User: The target is the Replication protein A 32 kDa subunit.

Target sequence: GPGSANGLTVAQNQVLNLIKACPRPEGLNFQDLKNQLKHMSVSSIKQAVDFLSNEGHIYSTVDDDHFKSTDAE

Starting nanobody, numbered sequentially along the chain: QVQLVESGGGSVQPGESLRLSCQASGRIDKIVVMAWYRQAPGKQRELVARILSGGYTNYGDSAWGRFTISRDNTRNTVYLQMTSLNVEDTAVYYCNGKILYRDGGPRVENYWGRGTQVTVSS

Backbone model:
């Protein structure tokens, strides 16, 4: 099923899905994540981004605050 | 360029085990995903197993509980340990790699091996 069996938390999946959905060439930036995930603290969003990056789900693009998914190519 | 070369395929009887290997060579900057897919005659290619750079793994439905993906980063090699094989596992097994390059801007390049045949028959 959608995201339920992938071993990621709800928060991690929410962050990953937003990053995957961004059409911009530079990817989704951290401010966009904050604006779209108002139910999450800045610290929780950062922890999710760090985890997804370390695990290889996402990578930084034009700077440390812009992200794309490794699956989006 | 990058080459992915699979090995370890062959013919086995039901219930037996095989270990597939896939070695990446060439310009290997950062491997972000390595995966095994398979394709039986007349069927669509399907995911068998996937491992991300951080060690997260994901398995296709047909492989769950019987197959294990692992890697050796010092050799740029990924393995698929297959146990309890049955006739439905007969297929060509393909290695897939996604590699991140940062020259000229960050991008992920997708590579496929030529495949290795696995045949399970009595």

Model: All structures and binding effects discussed here are inferred by computation, not measured.

User: Is a candidate with the binder edits Gly54 to Ile and Val108 to His predicted to bind worse than the starting design?

Model: Yes, worse. In the parent, Gly54 in CDR2 makes a backbone-to-backbone hydrogen bond with target Glu55, and Val108 in CDR3 rests against target Tyr59. The candidate has no reliable pose. Ile may strain the backbone, or His may disrupt a hydrophobic contact, but the effects cannot be separated.

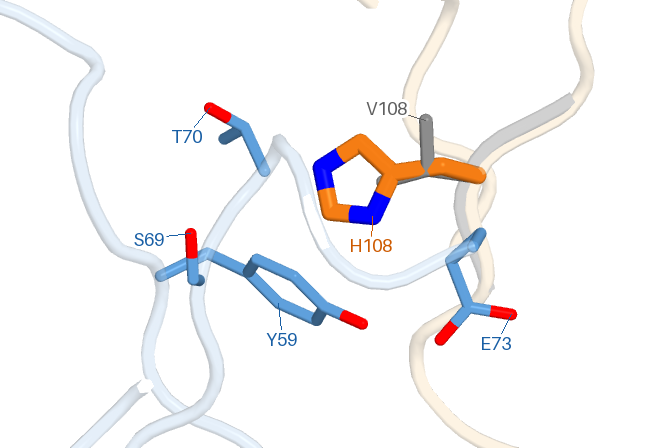
Val108 to His, overlaid on the parent's pose near target Tyr59 and Thr70, with the old side chain gray, the new one orange and target residues blue. Each close-up shows one of several predicted models, with close polar atoms joined by dashes; only those that persist from model to model count as bonds in the text.

User: Are Leu52 to Thr and Gly55 to Ala together predicted to be favourable?

Model: No, unfavourable. In CDR2, Leu52 lies against target Glu55, Gly56 and His57, while binder Gly55 only grazes target Glu55. The candidate's placement is uncertain. Thr offers less hydrophobic surface and Ala restricts the loop, so either could be responsible.

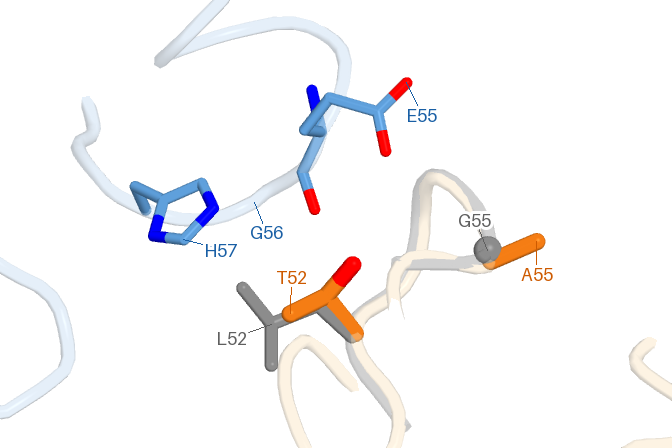
Leu52 to Thr and Gly55 to Ala, overlaid on the parent's pose beside target Glu55, Gly56 and His57.

User: Is the Leu52 to Phe candidate modelled as a poorer binder than the parent?

Model: No, a better one, and it becomes the parent. Phe keeps the contact with target His57 and trades target Glu55 and Gly56 for Asp71. Binder Arg50 and Lys98 also settle against that aspartate. The broad ring probably fills the space between target His57 and Asp71 more fully.

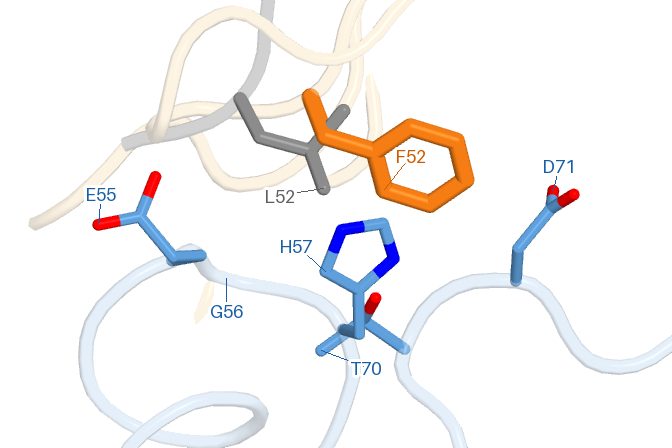
Leu52 to Phe, with target Glu55, Gly56, His57 and Asp71.

User: Is Gly55 to Glu expected to weaken binding?

Model: Yes, it is, and no dependable pose emerges. Binder Gly55 sits at the fringe of target Glu55, so a new carboxylate could be repelled. Since the candidate containing Ala also lost ground, the loop may simply need glycine's flexibility.

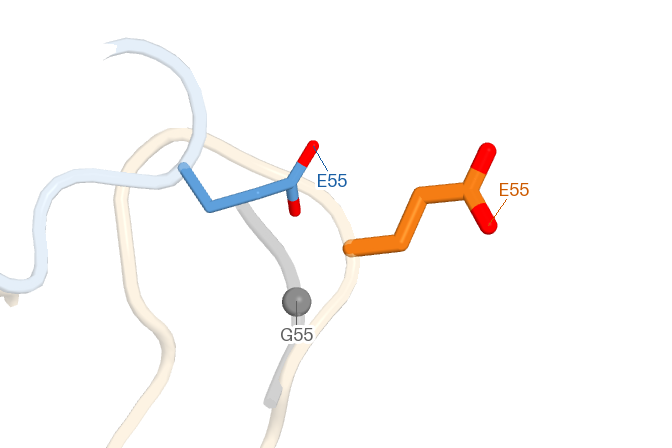
Gly55 to Glu in the binder, beside target Glu55.

User: Could you say whether Arg107 to Leu is favourable in the predictions?

Model: No, it is strongly unfavourable. Arg107 in CDR3 only brushes target Tyr59, yet with Leu the complex has no convincing arrangement. So slight a contact does not explain the loss. Arg may support the loop's shape or supply useful charge near an acidic surface.

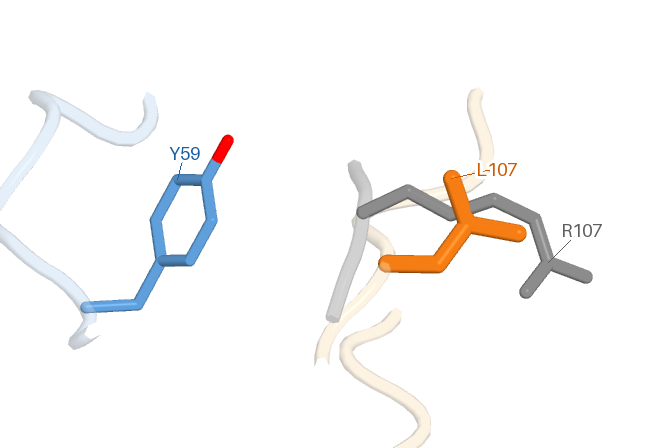
Arg107 to Leu, near target Tyr59.

User: With Arg50 to Lys and Ser53 to Leu, is the candidate a poorer predicted binder?

Model: No, a far better one, and both CDR2 edits pass into the parent. Lys50 retains Arg's packing and salt bridge with target Asp71. Leu53 gives up Ser's hydrogen bond to the target Glu55 backbone and only skims target Asn54, Glu55 and Gly56. Binder Val32 gains contact with target Gly56. The loops may seat better, but the contacts hardly explain so large a gain, and neither edit can take the credit alone.

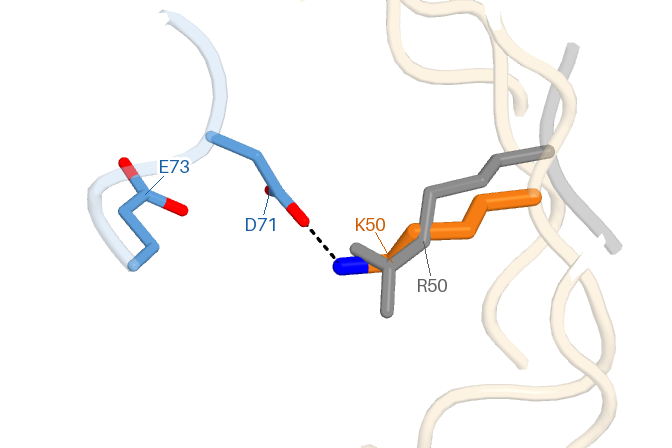
Arg50 to Lys, with target Asp71 and Glu73.

User: Is the Val33 to Ile candidate going to bind worse, as modelled?

Model: No, better, so Ile33 is carried forward. Val33 in CDR1 scarcely reaches target Gly56, Thr70 and Asp71, whereas Ile packs against the last two. Its extra carbon likely closes a small gap while preserving the branched, hydrophobic shape.

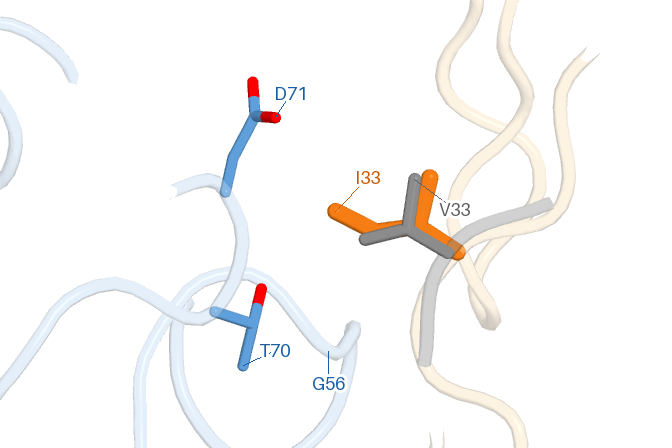
Val33 to Ile, with target Gly56, Thr70 and Asp71.

User: Do the predictions favour Thr57 to Glu combined with Leu100 to Arg?

Model: No, the pair is very unfavourable and leaves the pose unresolved. Binder Thr57 in CDR2 has no lasting target contact, while Leu100 in CDR3 leans on target Tyr59. Putting a charge in place of that hydrophobic contact is a plausible cause, though the added Glu may also matter.

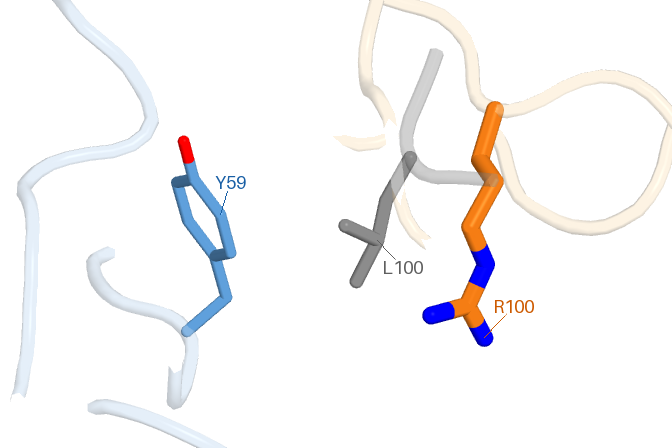
Leu100 to Arg, overlaid on the parent's pose at target Tyr59.

User: Do Tyr56 to Lys and Pro106 to Gly give a poorer computed binder than the parent?

Model: Yes, a poorer one. In CDR2, Tyr56 covers target Gly7, Leu8 and His57, and Lys keeps only the last two. In CDR3, Pro106 nestles against target Tyr59, Ser60 and Thr61, whereas Gly makes backbone hydrogen bonds with Ser60 and Thr61. Binder Val108 also loses target Thr70. The new bonds apparently fail to repay the lost packing and rigidity, though each edit's share is unknown.

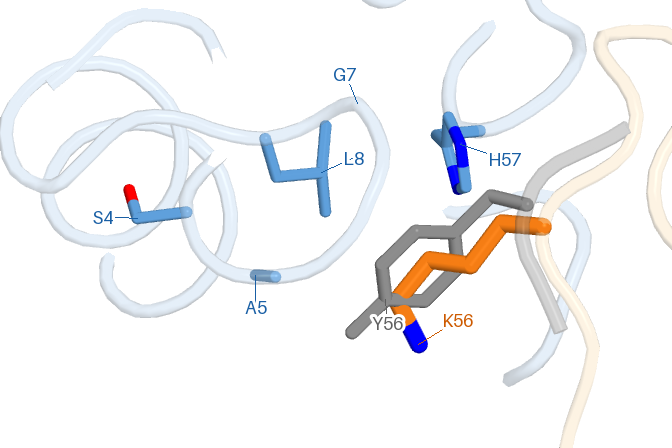
Tyr56 to Lys, with target Gly7, Leu8 and His57.

User: Is Gly54 to Phe predicted to make binding worse?

Model: Yes, far worse. Phe lies against target Glu55, but glycine's backbone hydrogen bond to that residue disappears. Binder Tyr56 gains a hydrogen bond to target Asn6, which does not rescue the candidate. A side chain here probably prevents the two backbones from meeting.

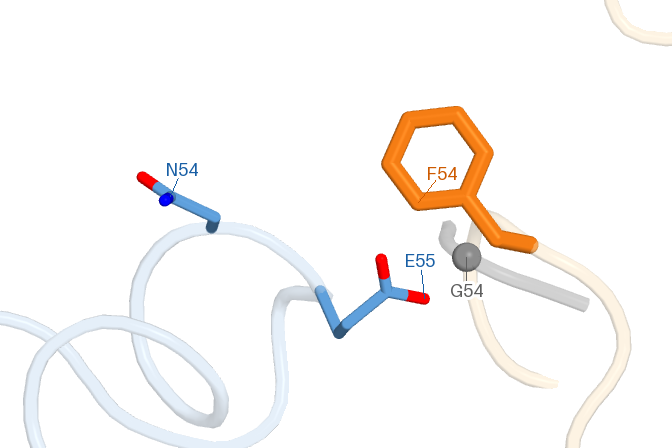
Gly54 to Phe, beside target Asn54 and Glu55.

User: Is reverting both Ile33 to Val and Phe52 to Leu expected to be favourable?

Model: No, markedly unfavourable. Val33 draws back from target Thr70 and Asp71, and Leu52 leaves target Asp71 for its earlier partners. Binder Val32 loses target Gly56, and Lys50 no longer packs against target Asp71. This fits the separate gains from Ile and Phe, and suggests that Lys50 and Leu53 cannot substitute for that packing.

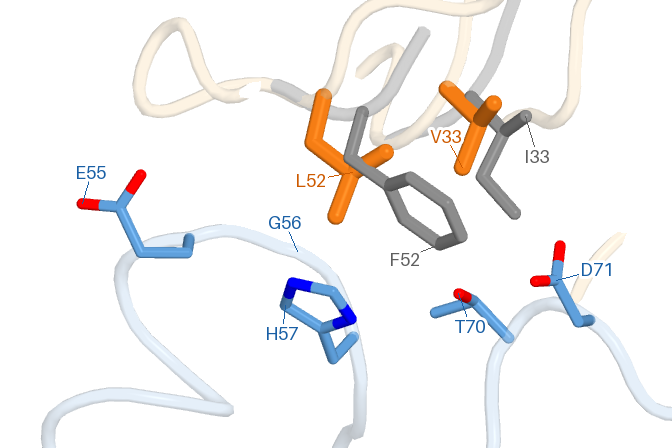
Ile33 to Val and Phe52 to Leu, with target Gly56, His57, Thr70 and Asp71.

User: Is the Gly54 to Glu candidate a poorer binder in the predictions?

Model: Yes, much poorer. Like Phe, Glu touches target Glu55 but forfeits the backbone hydrogen bond. Charge repulsion may contribute, but the same loss with two such different side chains points to a need for glycine itself.

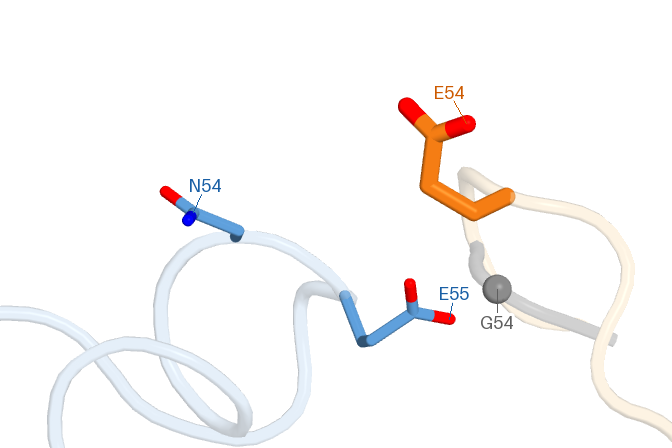
Gly54 to Glu, beside target Asn54 and Glu55.

User: Is the Leu53 to Ile candidate expected to bind worse?

Model: No, about equally, and the parent keeps Leu. Both side chains make only glancing contact with target Asn54, Glu55 and Gly56. This peripheral position seems indifferent to how a hydrophobic side chain of that size branches.

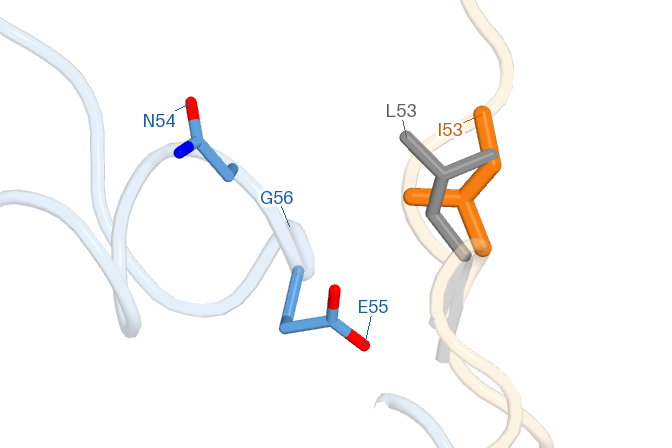
Leu53 to Ile, with target Asn54, Glu55 and Gly56.

User: Is Lys98 to Glu computed to be a favourable edit?

Model: No, it is highly unfavourable. Lys98 in CDR3 donates a hydrogen bond to the backbone of target Ala72. Glu loses that bond and puts negative charge close to target Asp71, while binder Lys50 loses its packing there. Repulsion probably unsettles the whole cluster around the aspartate.

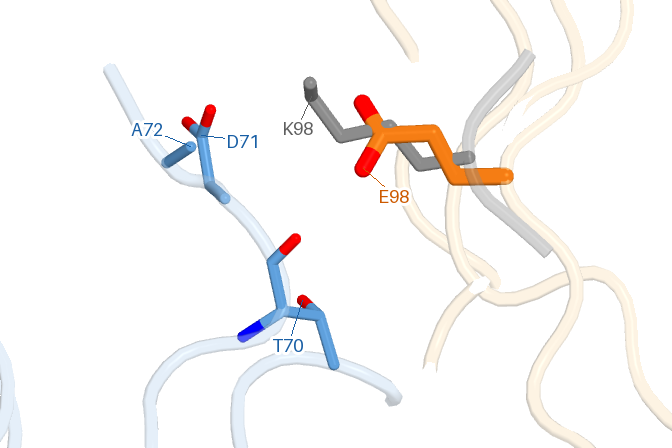
Lys98 to Glu, with target Thr70, Asp71 and Ala72.

User: Does Ile33 to Tyr make a poorer predicted binder than the parent?

Model: Yes, far poorer. Tyr still touches target Asp71 and adds a hydrogen bond to it, but abandons target Thr70, and binder Lys50 stops packing against the aspartate. The space seems sized for Ile, with Val too short and Tyr too bulky.

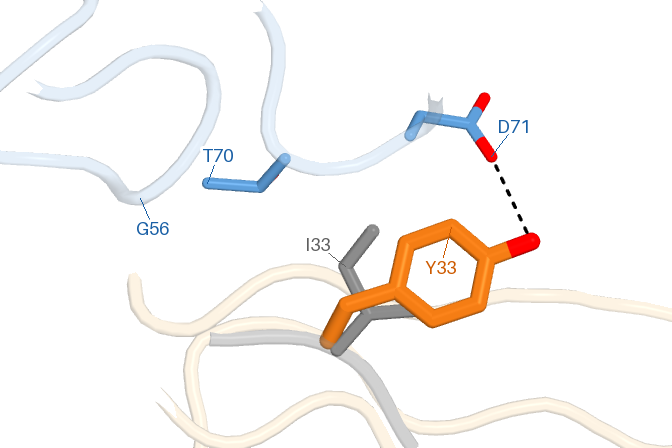
Ile33 to Tyr, with target Gly56, Thr70 and Asp71.

User: Are Phe52 to Ser and Gly54 to His together modelled to bind worse?

Model: Yes, much worse, with no trustworthy pose. Ser removes the ring that spans target His57 and Asp71, and His replaces the glycine that bonds to the target Glu55 backbone. Earlier candidates suggest either could hurt.

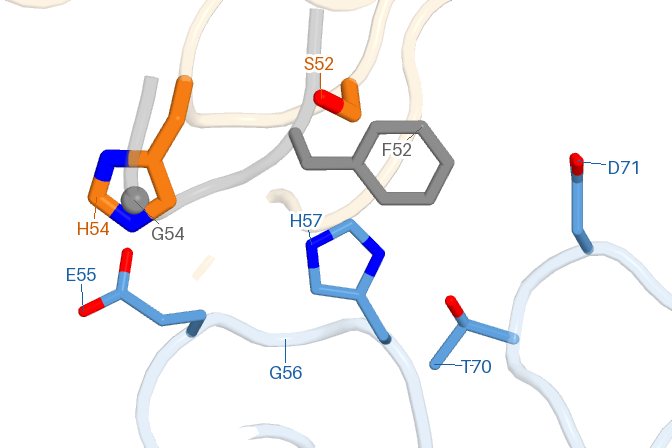
Phe52 to Ser and Gly54 to His, with target Glu55, His57 and Asp71.

User: Would Phe52 to Thr with Arg107 to Ile be favourable, by prediction?

Model: No, severely unfavourable, and the binder's position is undetermined. Thr is probably too small to span target His57 and Asp71 as Phe does. Ile replaces an Arg that hardly meets target Tyr59, but Leu alone was costly there, so the loss cannot be pinned on Thr.

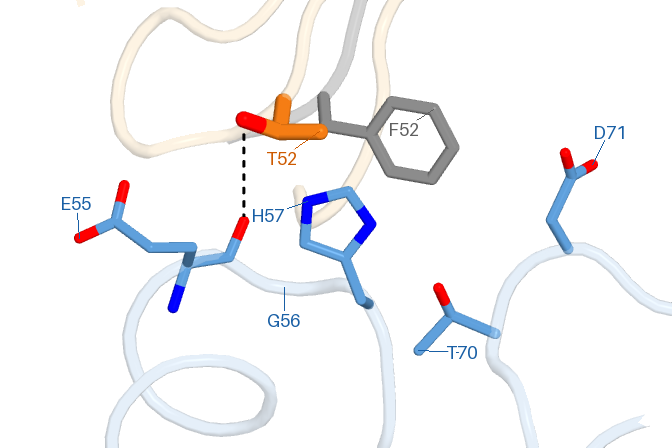
Phe52 to Thr, with target His57 and Asp71.

User: Is the Val32 to Thr candidate expected to be a poorer binder?

Model: Yes, poorer. In CDR1, both side chains sit against target Gly56 and Thr70, so the contacts alone do not explain it. Thr swaps a methyl for a hydroxyl, which may shed water without finding a good hydrogen-bond partner.

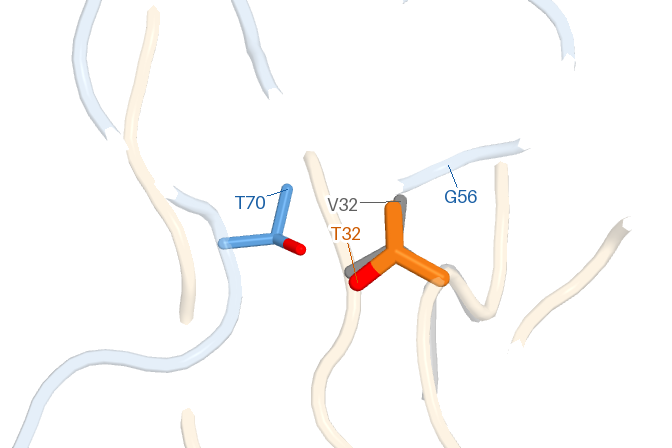
Val32 to Thr, with target Gly56 and Thr70.

User: Which design is best overall?

Model: The current parent, which carries Val33 to Ile, Arg50 to Lys, Leu52 to Phe and Ser53 to Leu. It is predicted to bind far better than the starting design, and its interface is modelled with confidence.

Its sequence: QVQLVESGGGSVQPGESLRLSCQASGRIDKIVIMAWYRQAPGKQRELVAKIFLGGYTNYGDSAWGRFTISRDNTRNTVYLQMTSLNVEDTAVYYCNGKILYRDGGPRVENYWGRGTQVTVSS

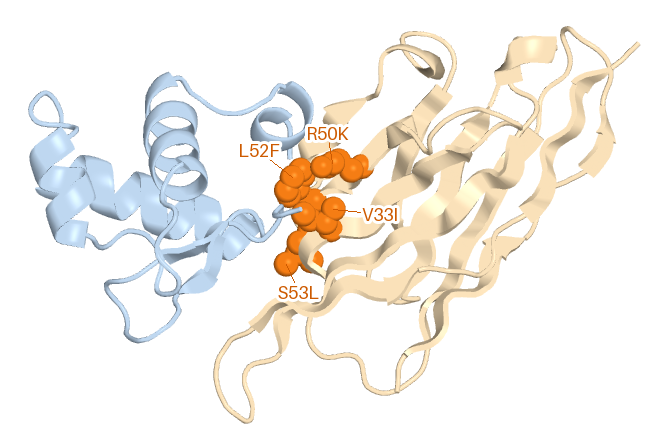
The whole final complex, with the target pale blue, the binder pale orange and the side chains that differ from the start as orange spheres.

User: What does this target want from a binder?

Model: The predictions favour close packing and positive charge around target Thr70, Asp71 and Ala72. On the binder, that means hydrophobic Val32, medium-sized Ile33 and an aromatic Phe52 reaching across to target His57. Lys50 supplies the salt bridge, and Lys98 bonds to the target backbone.

They also favour Gly54 for the backbone hydrogen bond to target Glu55, with a second glycine at binder position 55, while position 53 accepts Leu or Ile. Binder Tyr56 covers target Gly7, Leu8 and His57, and the nonpolar Leu100, Pro106 and Val108 gather on target Tyr59, although these four are only tested in paired edits. Binder Arg107 is worth keeping despite its slight contact.

The predictions argue against replacing either glycine, putting an acid near target Asp71, or making binder position 32 polar, 33 bulky or 52 small. New hydrogen bonds do not rescue the candidates that give up close packing to make them.